# Reshaping a nanobody against a bacterial monooxygenase

The target was a bacterial antibiotic biosynthesis monooxygenase, or possibly one domain of it. Its binding site combined strand residues, helices and adjoining loops, with hydrophobic side chains lying among charged ones. The binder was a nanobody of 117 residues.

Target sequence: MGIARQYVLKAAPGRGDELATALRALADRVRAVPGCEGVEILGDLADEHRFVLLERWASMEAHKRSADLLPKDSFAEVMSILGAKPEAANLTPLHSS

Starting nanobody: EVQLVESGGGLVQPGGSLRLSCVGSGRGFRFRAVGWYRQAPGQEPEFLARISSLGSTHYADSVKGRFTISRDLAKSTVYLQMDYLKPEDTAVYYCNALLFYKDDDAWGQGTQVTVSS

In silico complex, binder last:
């Protein structure tokens, strides 16, 4: 069963552009992982420091494996730019048109 | 399976200082950001400070200028230096290790800090 993985990420003050750059680099790597069906990075129009990273996965198992396959340095880089703890959710698609 | 052990808590007079330690072990600890939180009875946990594996720091406004977070990667230890302590700082202090992308945050058992005359 396909799933979506959502992250809400808030950059430290003045570091929004840095976060966007790091997330684009991460997204390029995530897209290449087996079982990844897509990656989007969305910026909040009302808050220049707030971003949503949305990933589509063939299964929860595929996402869990990606965390072991992806370079942990990429995760550490993102963490170094944030001003708040990341929020994550596992979601199921209910409707797509 | 990251494990964390806090130490360095105790009783201190107002205006005093303490240094808390958070010793991490287990696979991948070196990549994790480490944060300090405190919780007084009946309250929600309060974020205090975080240091990334790359050395970036972030502080809650309530402790800026009084608390300093630092990290010794060789010793797998993160420190919270707490200066000018006030009775309001009395709480159990916890460290937390997290890595963006994974759902496996680790928490220590906590160390009591009591600021009282």
């Amino acid at each position: 069963m396909g799933i979506a993985r959502q992250y809400v990420l808030k950059a430290a003050p003045g570091r929004g552009d840095e976060l966007a750059t790091a997330l684009r680099a991460l997204a390029d790597r995530v897209r290449a992982v087996p079982g990844c069906e897509g990656v989007e990075i969305l910026g909040d129009l009302a808050d220049e420091h707030r971003f949503v990273l949305l990933e589509r996965w063939a299964s929860m198992e595929a996402h869990k494996r990606s965390a072991d396959l992806l370079p942990k340095d990429s995760f550490a880089e993102v963490m170094s730019i944030l001003g708040a703890k990341p929020e994550a959710a596992n979601l199921t698609p209910l409707h797509s048109s | 399976e990251v494990q964390l052990v806090e130490s360095g808590g105790g009783l201190v007079q107002p205006g005093g200082s303490l240094r808390l330690s958070c010793v991490g072990s287990g696979r991948g600890f070196r990549f994790r950001a480490v944060g300090w939180y405190r919780q007084a009875p009946g309250q929600e946990p309060e974020f205090l400070a975080r240091i990334s594996s790359l050395g970036s720091t972030h502080y809650a406004d309530s402790v800026k200028g009084r608390f300093t977070i630092s990290r010794d990667l060789a010793k797998s230890t993160v420190y919270l230096q707490m200066d000018y302590l006030k009775p309001e700082d009395t709480a159990v202090y916890y460290c937390n290790a997290l890595l963006f992308y994974k759902d496996d945050d680790a928490w220590g058992q906590g160390t009591q800090v009591t600021v009282s005359s």

Numbering runs sequentially along each chain and follows no antibody scheme. Every structure and outcome here was computed, and none rests on a binding measurement. Each mutant was made from, and compared with, the best design so far, called the working design.

## CDR1 and the middle of CDR3

The first mutant combined G28N in CDR1 with Y101R in CDR3. The nanobody's G28 had no steady partner, whereas Y101 lay against target residues including Y7, H63 and F75 and hydrogen-bonded to E55 and S66. The pair came out about level in the prediction and was set aside. N28 only grazed the target's K72. R101 kept Y7, F75 and S66 and formed a salt bridge with E55, but gave up the tyrosine's other contacts, so gains and losses may have cancelled.

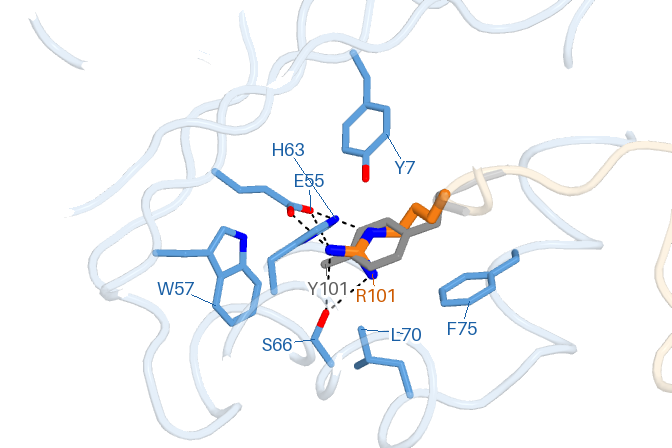
Y101R near target Y7, E55, S66 and F75, with the old side chain in gray, the new one in orange and target residues in blue. Here and below, any dashes link polar atoms that lie close in one sampled model; the text goes by what most predictions agree on, which may be fewer bonds.

Next, F31R replaced a CDR1 ring resting on the target's K72 and D73, while Y101W replaced the tyrosine bonded to E55 and S66. This mutant scored far below the working design and could not be placed reliably on the target. Tryptophan is bulkier and lacks tyrosine's hydroxyl, but either substitution could have been responsible.

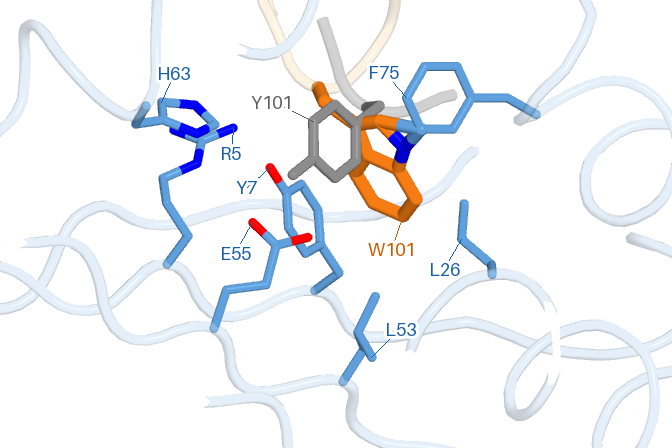
Y101W with target Y7, E55, H63 and F75.

F31E changed the same CDR1 ring, this time alongside D103Y, which replaced an aspartate salt-bridged to the target's R5. The prediction put the pair far behind, with no trustworthy binding geometry. An acid near the target's D73 and the loss of the R5 charge pair were both plausible causes.

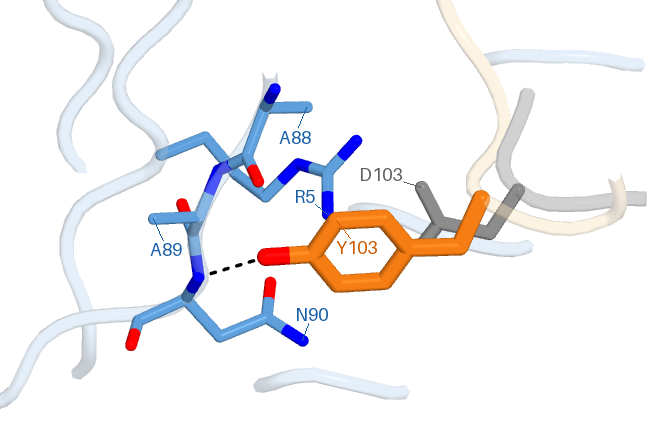
D103Y with target R5, A88, A89 and N90.

Y101R was then tried alone, again replacing the tyrosine between the target's Y7, F75, E55 and S66. It came out ahead and became the working design. R101 lay along Y7 and F75, hydrogen-bonded to S66 and formed a salt bridge with E55, while the nanobody's F31 and L99 both picked up the target's A76. Arginine probably suited this spot because its long stem could rest on aromatic rings while its charged tip met the acid. In the first mutant, G28N had apparently masked this benefit.

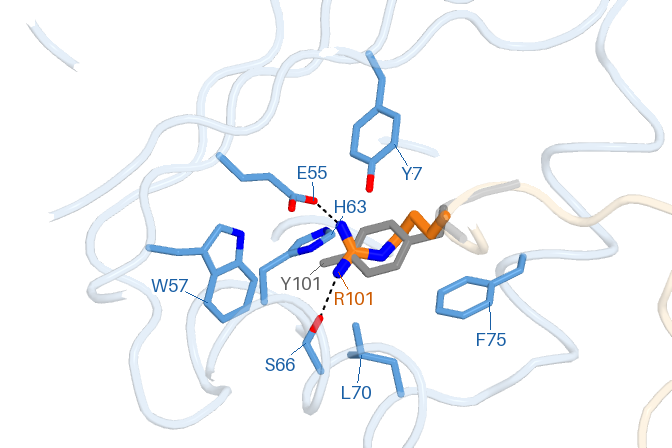
Y101R with target Y7, E55, S66 and F75.

## CDR3 and its flanking contacts

A33T and L98Y came together. The nanobody's A33 lightly brushed the target's M79, and L98 sat against M79 and K85. The mutant fell far behind in the prediction. T33 remained marginal and Y98 added the target's P86, but the neighbouring L99 lost target K72 and F75. The larger ring may have displaced the loop, although A33T could also have contributed.

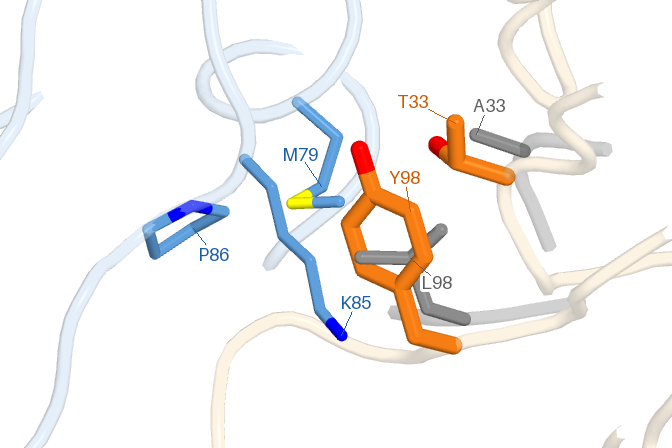
L98Y and A33T with target M79, K85 and P86.

F100I shortened a CDR3 side chain nestled among the target's Y7, L9, L26, F75, V78, M79 and P86. It scored below the working design. I100 held on to Y7, F75 and M79 and made backbone hydrogen bonds to R5 and Y7, but lost the rest of the pocket. Isoleucine, though hydrophobic, seemed too short to fill the space that the ring had occupied.

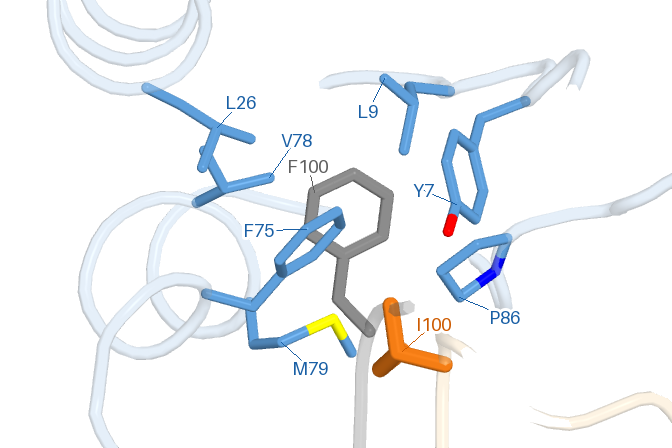
F100I with target Y7, L9, L26, F75, V78, M79 and P86.

The same pocket substitution, F100I, was paired with K102E. The nanobody's K102 formed a salt bridge with the target's D68 but also lay near the like-charged K72. This combination scored far below the working design, and its placement was uncertain. The drop exceeded that of F100I alone, perhaps because a poorly anchored loop could not also spare the D68 bridge.

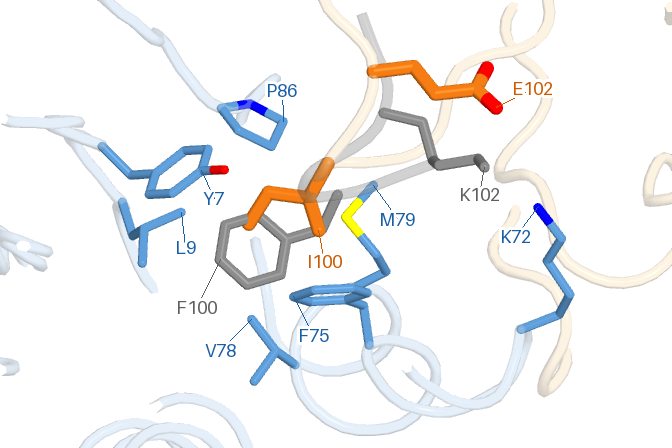
F100I and K102E with target Y7, L9, K72, F75 and M79.

D103L exchanged the nanobody's acidic partner for target R5 for a hydrocarbon side chain. The result was far behind in the prediction. L103 touched the target's R5 and A88 but could not pair with a charge, and the nanobody's F31 and L99 also lost contacts. The salt bridge evidently mattered more than the added nonpolar contact, which fitted the earlier mutant containing D103Y.

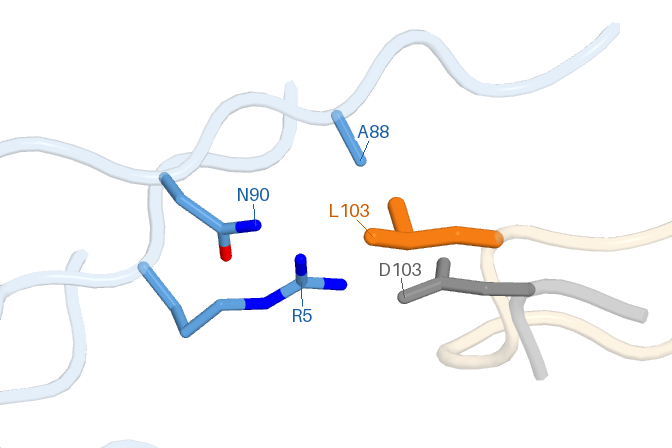
D103L with target R5, A88 and N90.

G28N returned together with F100I, altering a glycine that now skimmed the target's K72 and the ring in the hydrophobic pocket. The mutant came out behind, as F100I had alone. N28 settled against K72, but I100 reached only the target's Y7, F75 and P86, with a backbone bond to R5. Extra contact at the edge did not appear to compensate for an underfilled pocket.

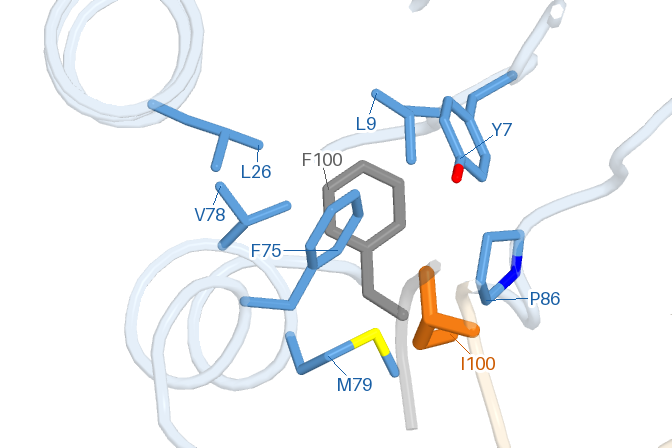
F100I with target Y7, L9, L26, F75, V78, M79 and P86.

Another mutant joined L98Y, beside the target's M79 and K85, with F100I in the adjacent pocket. It scored far below the working design. Y98 reached the target's P86, yet I100 still missed L9, L26 and V78, and the nanobody's L99 lost K72 and F75. A ring at position 98 apparently could not stand in for one at position 100.

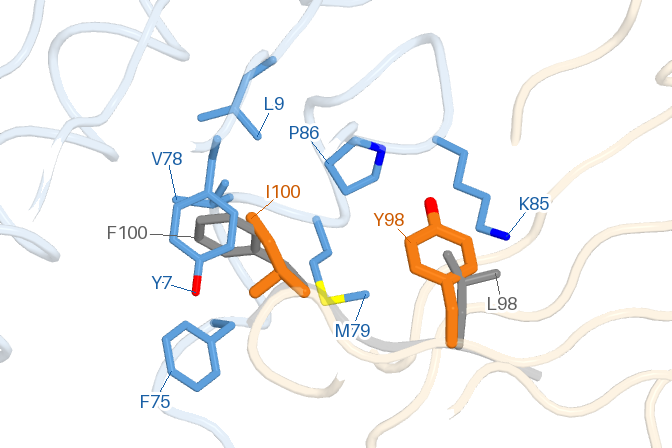
F100I and L98Y with target Y7, L9, F75, V78, M79, K85 and P86.

## Around the target's D73 and A76

F31Y added a hydroxyl to the CDR1 ring that touched the target's K72, D73 and A76. The prediction was essentially unchanged, and the working design kept F31. Y31 retained K72 and D73, lost A76 and made no new hydrogen bond. The position seemed to accept either ring.

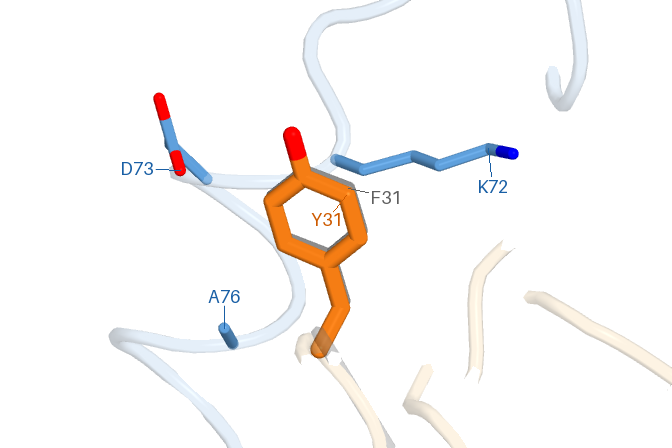
F31Y with target K72, D73 and A76.

In CDR2, S53R put a long, positive side chain in place of a serine that only just reached the target's A76. This mutant came out far behind. R53 formed a salt bridge with the target's D73 and leaned on A76, but the nanobody's F31 lost A76 and its K102 lost the bridge to target D68. The arginine may have crowded its neighbours, though these contacts hardly explained so large a drop. A new salt bridge did not guarantee a better design.

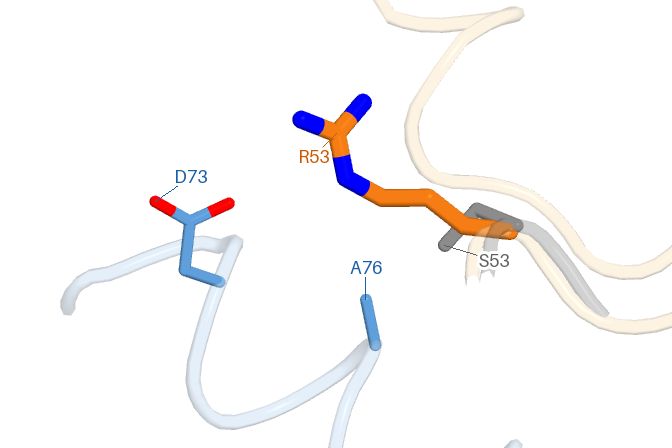
S53R with target D73 and A76.

## The CDR3 pocket and the CDR2 edge

F100Y added a hydroxyl to the ring surrounded by the target's L9, L26, V78 and their neighbours. It scored far below the working design, and no dependable complex emerged. Burying a hydroxyl is costly without a hydrogen-bond partner, and it also takes up room. Together with F100I, this suggested a pocket selective for both shape and nonpolar character.

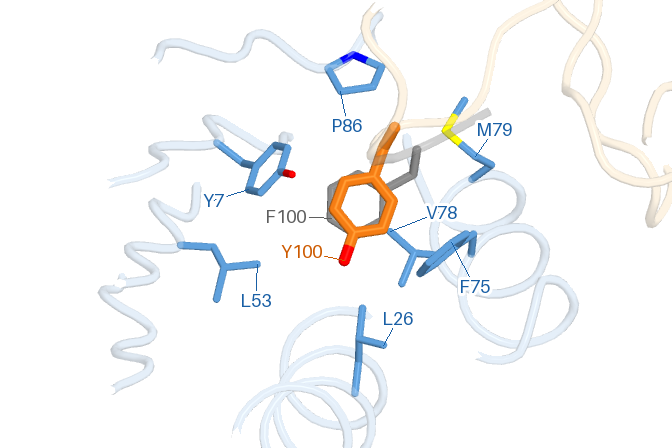
F100Y with target Y7, L26, L53, F75, V78 and M79.

H58S replaced a CDR2 histidine hydrogen-bonded to the backbone of the target's G83, and the accompanying R101K replaced the arginine engaging E55 and S66. The prediction left this pair far behind, without a credible docking arrangement. Lysine keeps the charge but lacks arginine's flat, hydrogen-bonding tip. That may have mattered, but its effect could not be separated from that of H58S.

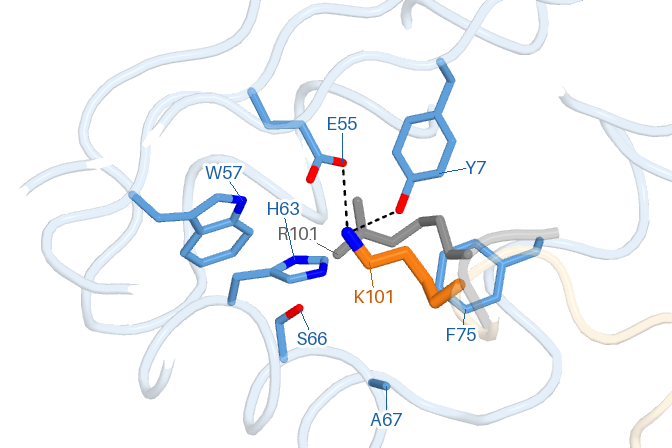
R101K with target Y7, E55, S66 and F75.

H58N changed the same partner of target G83, together with K102E at the lysine between the target's D68 and K72. The mutant scored above the working design and replaced it. N58 touched G83 without the hydrogen bond, and E102 formed a salt bridge with K72 in place of the old one with D68. Turning a repulsion into an attraction was a plausible reason. However, neither substitution was tried alone, and K102E had fared poorly beside F100I, so the credit belonged to the pair.

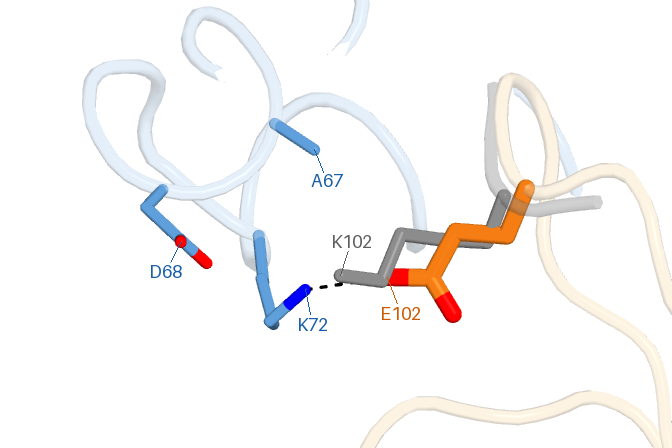
K102E with target A67, D68 and K72.

L98Y was tested alone on this new working design, replacing the leucine against the target's M79 and K85. It came out behind in the prediction. Y98 again added the target's P86 and the nanobody's L54 gained A76, while L99 lost A76. Every mutant containing Y98 had cost L99 some contact, suggesting that the ring shifted its neighbour unfavorably.

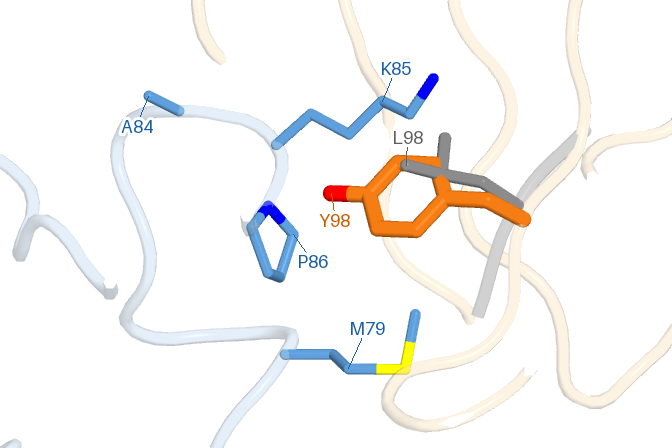
L98Y with target M79, A84, K85 and P86.

## The whole interface

The best design carried H58N, Y101R and K102E. It scored far above the starting nanobody, and its interface was predicted with confidence.

Final nanobody: EVQLVESGGGLVQPGGSLRLSCVGSGRGFRFRAVGWYRQAPGQEPEFLARISSLGSTNYADSVKGRFTISRDLAKSTVYLQMDYLKPEDTAVYYCNALLFREDDDAWGQGTQVTVSS

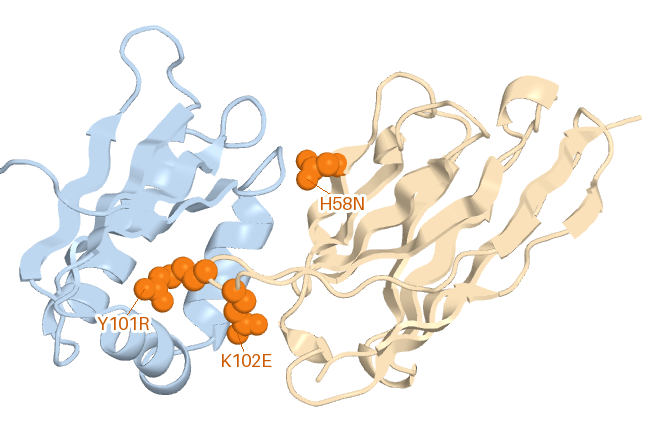
The final complex, with the target in pale blue, the nanobody in pale orange and side chains that differ from the start as orange spheres.

The predictions favored an interface centred on CDR3. Nanobody position 100 needed phenylalanine to fill the pocket around target L9, L26, F75 and V78. Arginine was favored at 101, facing target E55 and S66, and aspartate at 103, facing R5. Glutamate at 102, opposite target K72, was favored in combination with asparagine at 58 and with F100 intact.

Around that core, leucine suited nanobody position 98, and either phenylalanine or tyrosine suited 31. The nanobody's L99 against target F75 and A76, D105 against K85, and S52, L54 and S56 around S80 supplied further contacts, but were never varied.

The predictions argued against shrinking the ring at nanobody position 100 or adding a hydroxyl to it, removing the charge at 103, and introducing tyrosine at 98 or arginine at 53. Extra contacts at the rim were generally a poor trade when they came with losses along CDR3.